User: The target is a putative endonuclease from Pseudomonadota, and the binder is an antibody Fv.

Target sequence: MLGGWVYIMTNRPDGTLYIGVTSDLPRRIWEHREGVIDGFTKRYGLKRLVYVERYDDIATALQREKNLKHWSRAWKVALILKANPHWNDLYEQLM

Starting design: VH: EVQLVQSGAEVKKPGASVKVSCKASGYTFTDYSMHWVRQAPGQGLEWIGYIYPEDGITTYRRKFQGRVTMTADTSTSTVYMELSSLRSEDTAVYYCARLVNDDDGPYFDYWGQGTLVTVSS VL: DVQVTQSPSSLSASVGDRVTITCRSSQSLSSELLLKLLSWYLHKPGKAPQLLIYEASKRASGVPDRFSGSGSGTDFTLTISSLQPEDFATYYCQQQYEPLFTFGQGTKVEIK

Predicted complex (target, then binder):
């Protein structure tokens, strides 16, 4: 069964937020950090991974990502602070 | 100018379902989530969940998960909430409410008039 | 889930009195952005709820100056500086966390 991850990228603590979903989290975050994906994260230098959620089913992850995109900034920041109060870059933990 | 007009009162037996409507006017229907809140007799306000009409995305409080379904019809600017397997504890006034969730939000700025649902044998 | 507790559950006061209602949240709201997650509503019998205060301290449009909100962290206060006959209602604080909306149990204000 192919799993999925919902994740949030930023450039700094309390910075600009990007929400994404992927079936291969380490690869996708590496791509964002290296700037090999054209788009929002490259344009704004969003290289810090500050939040992750794993799901056993990619369809569930896709639904969650859609929900998060409707959230206010306040809700997204509250979610991050609960799990990662110091805005640590979680990328090393994927290795 | 913003109005949320709900369907009329309902009387149901335990085990049945009820579907309450909330028709919106005076604003761009697809720009705001619509929430449902109820008040049982002698109780406080209880949030049930919401739907975002643009794409049908919903979130429900865990207590109602599996019994509540929210849908939206963008052609009529109407949100529906269906609650199944009704119990006497579901007797309440049900309100729809629009959420402002931009630079000023989040908060509920407009509410429907309420729909009394009575569950009795 | 975030728990929100109001005090008192009811009170009686005279017109002109200063009334204070408190709200305690199980989750801290310690930044300007997070204060957006706390609001106050008024609910009268037979009427829909009505927004009074948003962002912990900002009055909604049309709300009289006698209503004010304050607080930070876990402790918040709604104050009615000079109670009027039309202020008979139940008052609810409301907090949002992890998209969930939680109302306090309500404070019923009776005017004599």
């Amino acid at each position: 069964m192919l799993g999925g991850w919902v994740y949030i990228m930023t450039n700094r603590p309390d910075g600009t937020l990007y929400i994404g979903v992927t079936s291969d989290l380490p690869r996708r975050i590496w791509e964002h950090r290296e700037g090999v994906i054209d788009g929002f994260t490259k344009r704004y230098g969003l290289k810090r991974l500050v939040y992750v959620e794993r799901y056993d089913d990619i369809a569930t992850a896709l639904q969650r990502e859609k929900n998060l995109k409707h959230w206010s900034r306040a809700w997204k920041v509250a979610l991050i602070l609960k799990a990662n109060p110091h805005w640590n870059d979680l990328y090393e933990q994927l290795m | 100018e913003v109005q949320l007009v709900q369907s009329g009162a309902e009387v149901k037996k335990p085990g049945a379902s009820v579907k309450v409507s909330c028709k919106a006017s005076g604003y761009t229907f697809t720009d705001y989530s619509m929430h449902w809140v109820r008040q049982a007799p002698g109780q406080g306000l209880e949030w049930i969940g919401y739907i975002y009409p643009e794409d049908g995305i919903t979130t429900y409080r865990r207590k109602f998960q599996g019994r509540v379904t929210m849908t939206a019809d963008t052609s009529t600017s109407t949100v529906y909430m269906e609650l199944s397997s009704l119990r006497s504890e579901d007797t309440a006034v049900y309100y729809c409410a629009r959420l402002v969730n931009d630079d000023d939000g989040p908060y509920f700025d407009y509410w429907g008039q309420g729909t009394l649902v009575t569950v009795s044998s | 889930d975030v728990q929100v507790t109001q005090s008192p559950s009811s009170l009686s006061a005279s017109v002109g009195d200063r009334v204070t209602i408190t709200c305690r949240s199980s989750q801290s709201l310690s930044s300007e952005l997070l204060l957006k997650l706390l609001s106050w509503y008024l609910h009268k019998p037979g009427k829909a709820p009505q927004l009074l205060i948003y962002e912990a301290s900002k009055r909604a449009s049309g709300v009289p100056d006698r209503f004010s909100g304050s607080g930070s962290g876990t402790d918040f206060t709604l104050t009615i500086s000079s109670l009027q006959p039309e202020d008979f209602a139940t008052y609810y604080c409301q907090q949002q966390y992890e998209p969930l909306f939680t109302f306090g149990q309500g404070t019923k204000v009776e005017i004599k």

How does this design sit on the target?

Expert: The model cannot place it reliably, so it has no contacts to describe. All structures and binding changes here are computational predictions, not experimental observations. H: and L: mark the binder's heavy and light chains, each numbered sequentially, and unprefixed residues are the target's. Each variant is built on and compared with the baseline, the best design so far.

User: What happens with L:Leu34 to Asp and L:Glu98 to Ile?

Expert: These sit in CDR-L1 and CDR-L3, with no established contacts. The variant ranks worse and is dropped. It moves a negative charge between loops, but without a dependable pose the cause is unclear.

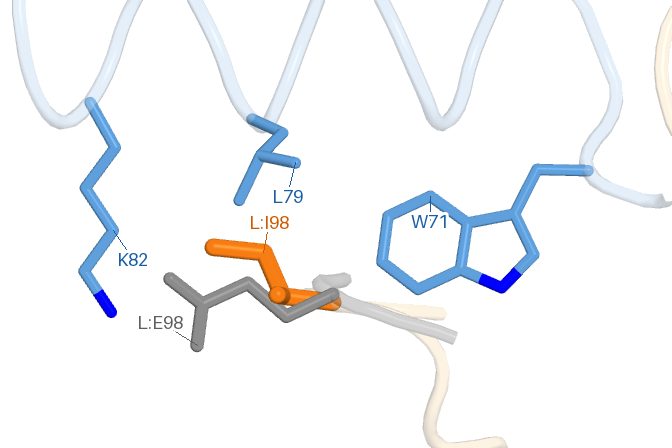
L:Glu98 to Ile is shown with the old side chain gray, the new one orange, and target Trp71, Leu79 and Lys82 blue. These views use one predicted model apiece and draw its polar contacts as dashes; the description keeps to bonds found in a majority of the models.

User: What about H:Tyr52 to Trp and H:Ile57 to Leu?

Expert: Neither CDR-H2 residue has an identifiable partner. Enlarging one ring and shifting an aliphatic branch leaves the ranking about level. The placement remains uncertain, and the baseline stays.

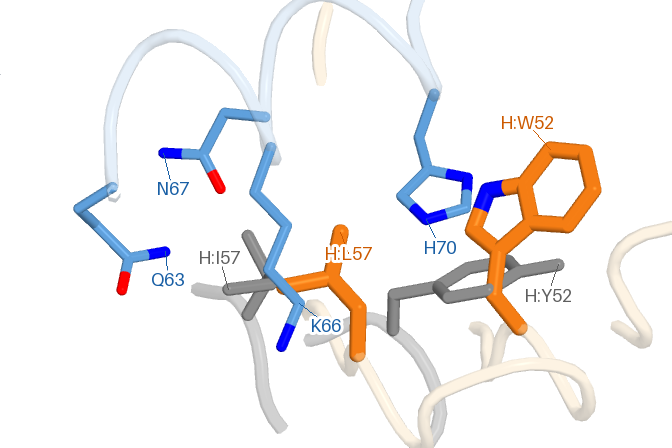
H:Ile57 to Leu and H:Tyr52 to Trp appear with target Gln63, Lys66, Asn67 and His70.

User: And H:Ile57 to Val, L:Leu35 to Lys and L:Glu98 to Met?

Expert: These span CDR-H2, CDR-L1 and CDR-L3, again without known contacts. The prediction comes out about even, with no reliable pose to interpret, and none is kept.

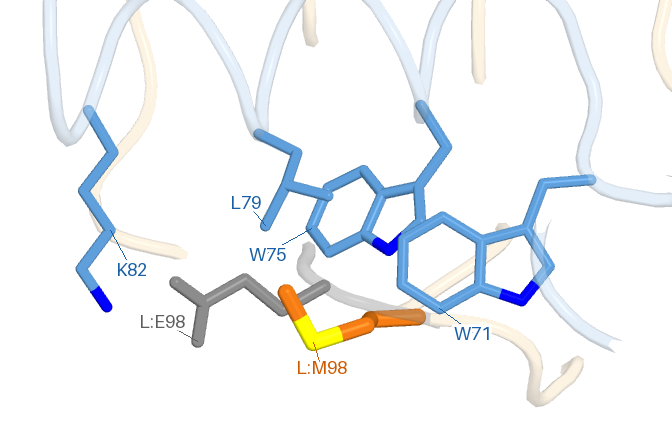
L:Glu98 to Met appears with target Trp71, Trp75, Leu79 and Lys82.

User: How about L:Tyr97 to Ile and L:Pro99 to Gly?

Expert: Both lie in CDR-L3, without assigned partners. This variant comes out ahead in the prediction and becomes the baseline. The binder now settles on a largely helical patch, where L:Ile97 grazes Lys82 and L:Gly99 brushes Trp71 and Trp75. Such faint contacts explain little. Removing a bulky ring and a rigid proline may let the loop adopt a better shape.

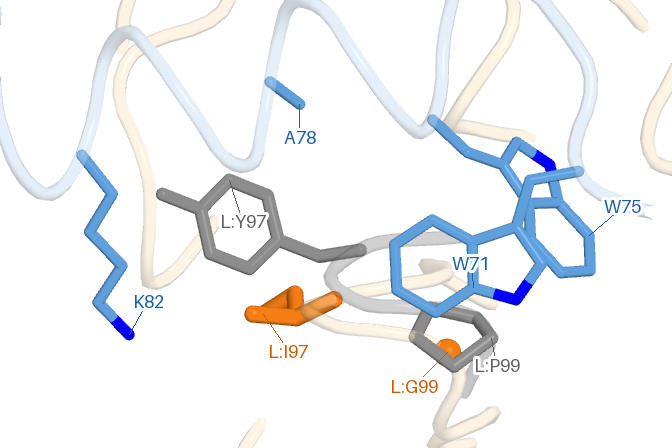
L:Pro99 to Gly and L:Tyr97 to Ile appear with target Trp71, Trp75, Ala78 and Lys82.

User: What do H:Asn101 to Asp, H:Pro106 to Asn and L:Ile97 to Tyr do?

Expert: In CDR-H3, H:Asn101 hydrogen-bonds to the His70 backbone and, like H:Pro106, rests against Trp75. L:Ile97 grazes Lys82. The variant ranks about the same and is not kept. H:Asp101 only skims His70, but H:Asn106 hydrogen-bonds to Ser72 and L:Tyr97 lies against Ala78 and Lys82. Elsewhere, H:Ile57 loses contact with Asn67, and L:Gln27 with Ala78. Gains and losses plausibly cancel.

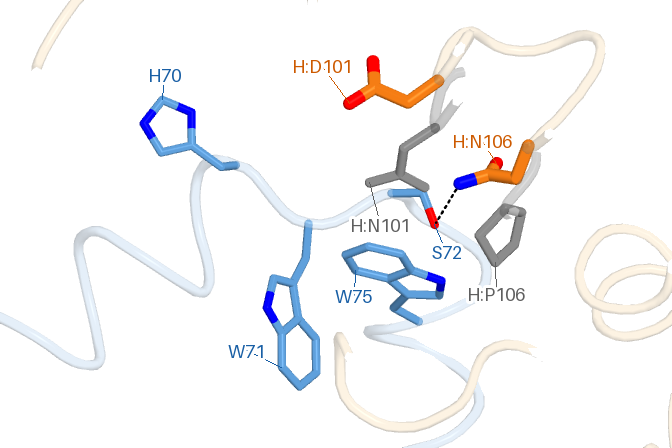
H:Asn101 to Asp and H:Pro106 to Asn appear with target His70, Trp71, Ser72 and Trp75.

User: What about L:Leu34 to Trp and L:Phe101 to Asp?

Expert: L:Leu34 touches Ala78, and L:Phe101 in CDR-L3 leans on Trp75. By the model, this variant is less likely to bind, and it has no dependable pose. Tryptophan may fit poorly beside Ala78, while aspartate would put a charge against a largely nonpolar ring.

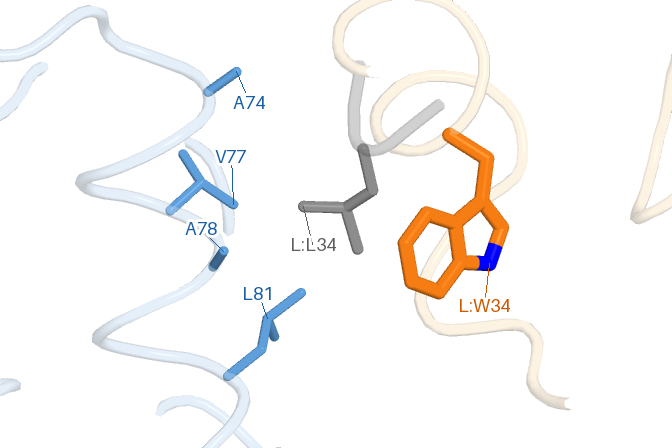
L:Leu34 to Trp appears with target Ala74, Val77, Ala78 and Leu81.

User: And H:Pro106 to Phe with L:Gln27 to Phe?

Expert: The proline contacts Trp75, and the CDR-L1 glutamine hydrogen-bonds to the Ala78 backbone. The pair comes out behind in the prediction, and placement becomes uncertain. A phenylalanine side chain cannot make that bond, and at H:106 it may crowd Trp75.

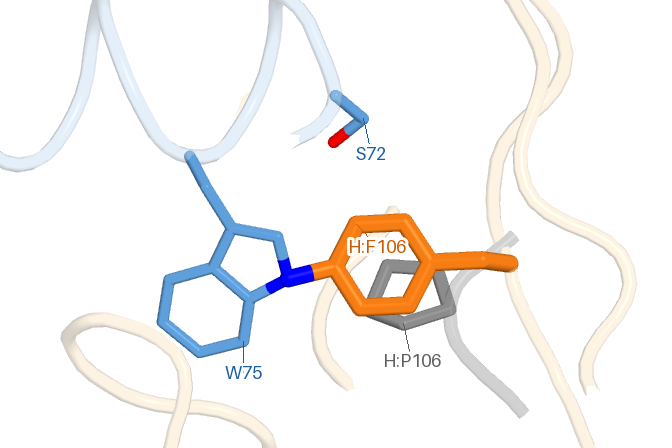
H:Pro106 to Phe appears with target Ser72 and Trp75.

User: How do L:Leu33 to Ile and L:Gln96 to Ile fare?

Expert: L:Leu33 in CDR-L1 covers Arg73, Ala74 and Val77, while L:Gln96 in CDR-L3 meets Trp75. The ranking is essentially unchanged, so the baseline stands. L:Ile33 keeps Arg73 and Ala74 but loses Val77, and L:Ile96 still meets Trp75. Roughly similar bulk probably preserves most of the packing.

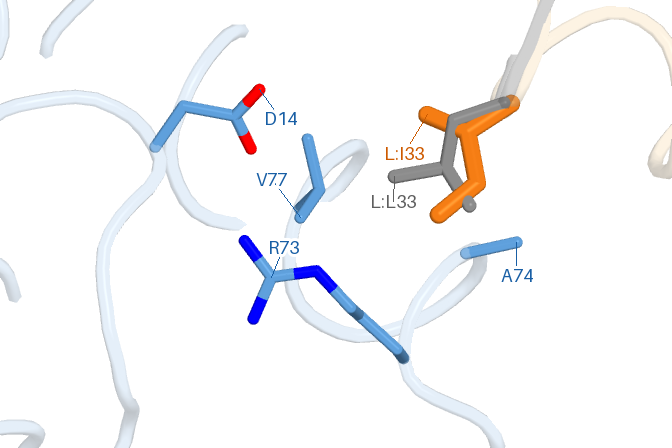
L:Leu33 to Ile appears with target Asp14, Arg73, Ala74 and Val77.

User: What about L:Lys36 to Leu and L:Gln96 to Tyr?

Expert: L:Lys36 in CDR-L1 sits against Ala74, and L:Gln96 against Trp75. These replacements are predicted to impair binding severely, leaving no reliable pose. Tyrosine may be too large beside Trp75, though losing the lysine could also matter.

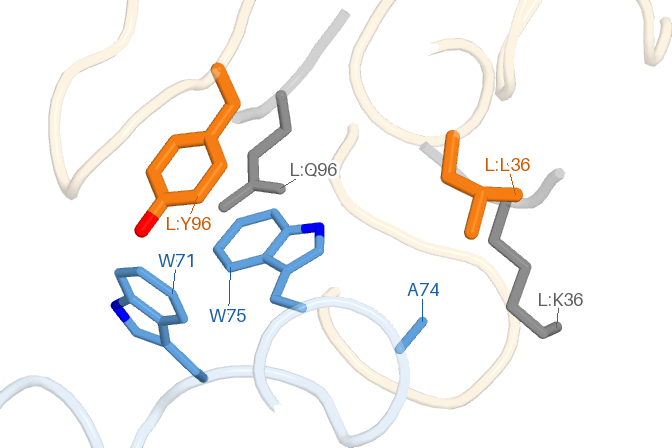
L:Gln96 to Tyr and L:Lys36 to Leu appear with target Trp71, Ala74 and Trp75.

User: And H:Asn101 to Met with L:Gly99 to Asn?

Expert: H:Asn101 engages the His70 backbone and Trp75, while L:Gly99 lightly touches Trp71 and Trp75. The variant ranks worse and cannot be placed with confidence. Methionine may not suit a small polar site, and asparagine may restrict a turn that glycine allows.

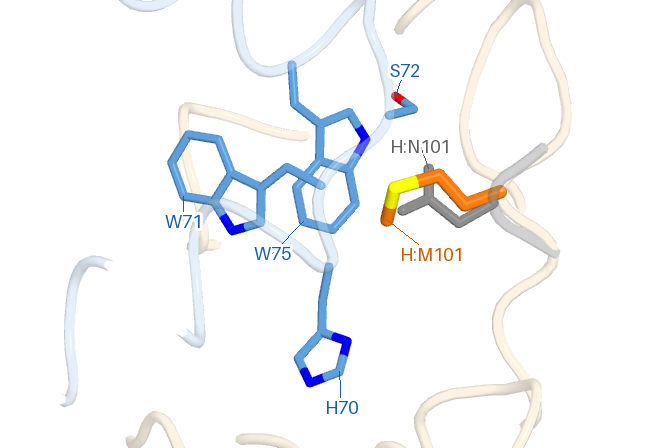
H:Asn101 to Met is laid onto the baseline's pose with target His70, Trp71, Ser72 and Trp75.

User: What happens with H:Asp55 to Leu and L:Leu34 to Met?

Expert: H:Asp55 in CDR-H2 hydrogen-bonds to His70, and L:Leu34 contacts Ala78. The model finds this variant less likely to bind and gives no firm pose. Leucine's inability to supply that hydrogen bond is a plausible cause, although the methionine may contribute.

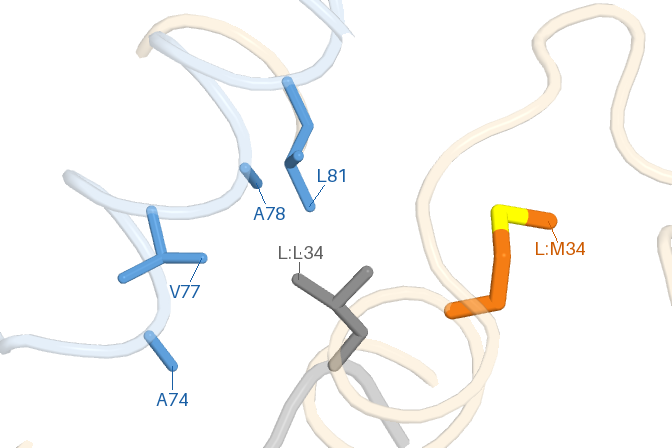
L:Leu34 to Met is laid onto the baseline's pose with target Ala74, Val77, Ala78 and Leu81.

User: How about H:Tyr50 to Thr and H:Asp55 to Ser?

Expert: H:Tyr50, also in CDR-H2, just reaches Asn67 and Trp71, and H:Asp55 bonds to His70. This pair comes out far behind in the prediction, with its placement unresolved. Both new residues are polar, but they may be too short to reach the target, and serine lacks aspartate's charge.

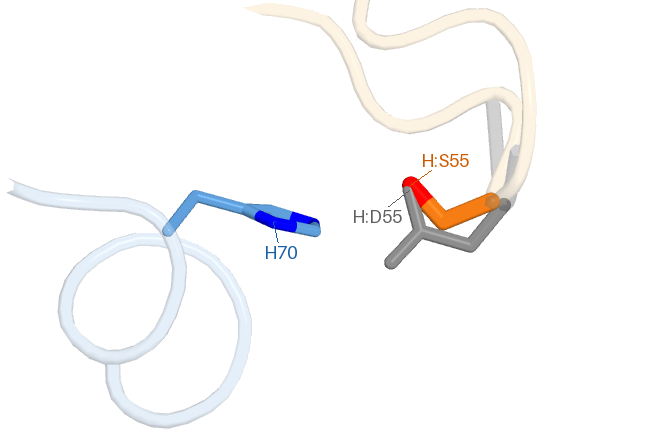
H:Asp55 to Ser is laid onto the baseline's pose with target His70.

User: What about H:Asn101 to Ile and L:Leu34 to Tyr?

Expert: The asparagine meets the His70 backbone and Trp75, and the leucine meets Ala78. The variant ranks far worse, without a trustworthy pose. A branched hydrophobe may be unwelcome beside polar backbone atoms, and tyrosine may not match leucine's fit. Their effects cannot be separated.

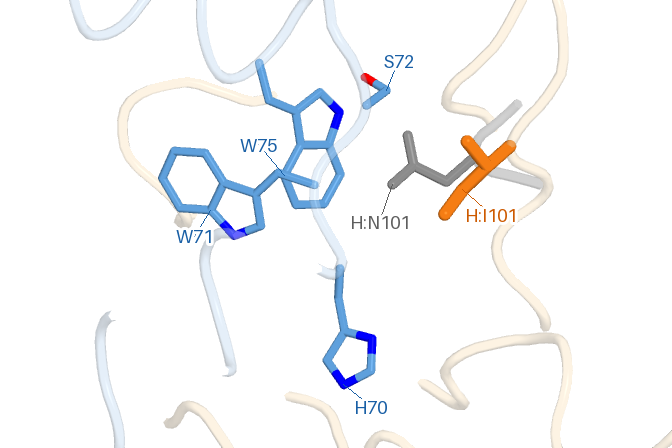
H:Asn101 to Ile is laid onto the baseline's pose with target His70, Trp71, Ser72 and Trp75.

User: And L:Leu33 to Phe with L:Glu98 to Asp?

Expert: L:Leu33 lies across Arg73, Ala74 and Val77. L:Glu98 rests against Leu79 and Lys82, forming a salt bridge with the lysine. The replacements are predicted to impair binding greatly, and no clear pose remains. Phenylalanine may crowd the helix, while aspartate keeps the charge but perhaps lacks the reach.

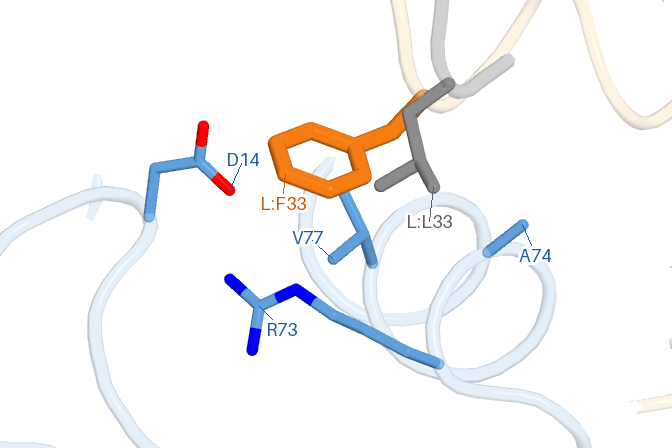
L:Leu33 to Phe appears with target Asp14, Arg73, Ala74 and Val77.

User: What do H:Pro106 to Asn and L:Gln96 to Ser do?

Expert: Both old residues touch Trp75 in the baseline, which still differs from the start only by L:Ile97 and L:Gly99. The variant is more likely to bind, by the model, and both replacements are kept.

L:Ser96 stays against Trp75 and adds a hydrogen bond, presumably to the indole NH, while H:Asn106 has no consistent partner. L:Ile97 gains contact with Ala78 and L:Glu98 with Trp71, although L:Gln27 loses its bond to Ala78. The small serine may let CDR-L3 settle closer, but an indirect contribution from H:Asn106 is possible.

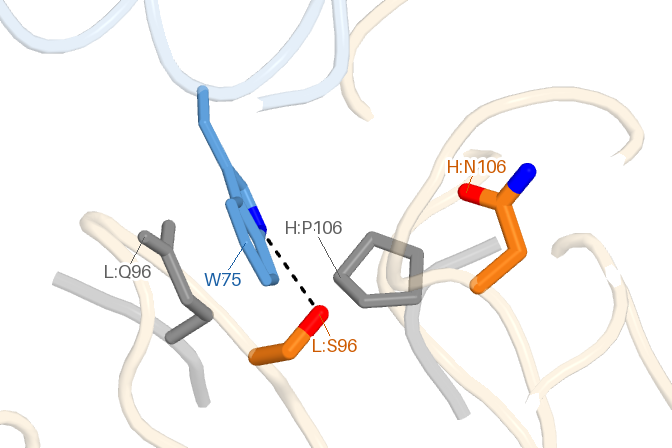
L:Gln96 to Ser and H:Pro106 to Asn appear with target Trp75.

User: How about H:Leu99 to Tyr, L:Glu98 to Met and L:Phe101 to Leu?

Expert: H:Leu99 in CDR-H3 has no lasting target contact. L:Glu98 touches Trp71 and Leu79 and forms a salt bridge with Lys82, and L:Phe101 meets Trp75. Together the replacements are predicted to improve binding, and all join the baseline.

H:Tyr99 now reaches Trp75, which L:Leu101 still touches. L:Met98 gives up the salt bridge but lies along Trp71, Ala78, Leu79 and Lys82. Elsewhere, H:Tyr50 gains a hydrogen bond to Asn67, H:Asp55 packs against His70, and H:Ile57 reaches Gln63. Broader packing probably outweighs the lost charge pair, though no single replacement can take the credit.

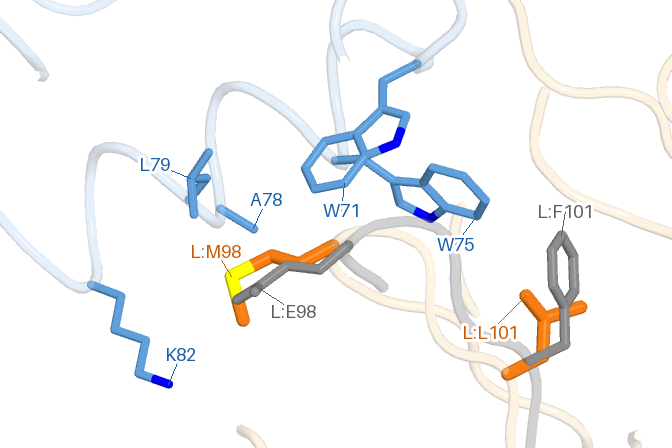
L:Glu98 to Met and L:Phe101 to Leu appear with target Trp71, Trp75, Ala78, Leu79 and Lys82.

User: Which design is best overall?

Expert: The current baseline, carrying H:Tyr99, H:Asn106, L:Ser96, L:Ile97, L:Met98, L:Gly99 and L:Leu101. It ranks far better than the start, and its interface is predicted with moderate confidence.

Final design: VH: EVQLVQSGAEVKKPGASVKVSCKASGYTFTDYSMHWVRQAPGQGLEWIGYIYPEDGITTYRRKFQGRVTMTADTSTSTVYMELSSLRSEDTAVYYCARYVNDDDGNYFDYWGQGTLVTVSS VL: DVQVTQSPSSLSASVGDRVTITCRSSQSLSSELLLKLLSWYLHKPGKAPQLLIYEASKRASGVPDRFSGSGSGTDFTLTISSLQPEDFATYYCQQSIMGLLTFGQGTKVEIK

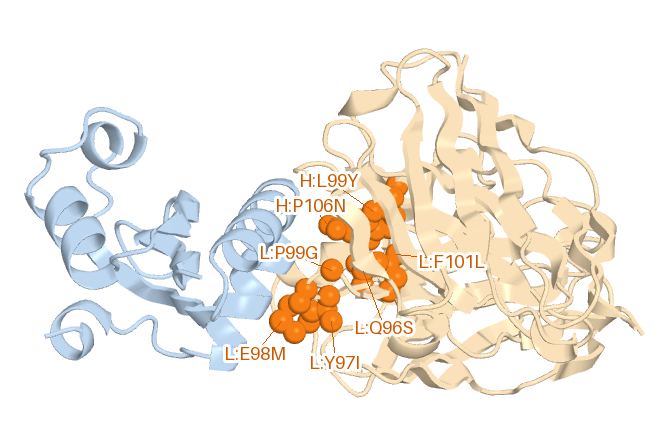
The whole final complex shows the target in pale blue and the binder in pale orange, with side chains that differ from the start as orange spheres.

User: What does this target want from a binder?

Expert: The predictions favor surrounding Trp75 with side chains of complementary size: aromatic H:Tyr99, aliphatic L:Leu37 and L:Leu101, and small, hydrogen-bonding L:Ser96. The helix around it suits aliphatic packing, with L:Leu33 across Arg73, Ala74 and Val77, L:Ile97 on Ala78, and the long, flexible L:Met98 reaching Leu79 and Lys82. A salt bridge to Lys82 appears dispensable, and L:Gly99 may help the loop fit.

From Asn67 to Ser72, the predictions favor polar partners. H:Tyr50 and H:Thr59 hydrogen-bond to Asn67, H:Asp55 to His70, and H:Asn106 to Ser72. H:Asn101 bonds to the backbones of His70 and Ser72 and to the serine's side chain. Alongside them, H:Tyr52 covers His70, and H:Ile57 spans Gln63, Lys66 and Asn67.

The model disfavors variants with aromatics at L:33, L:96 or H:106, hydrophobes at H:101, aspartate at L:98 or L:101, or any of the replacements tried for H:Asp55 and L:Leu34. Because every variant combines replacements, these cautions are inferences about individual positions.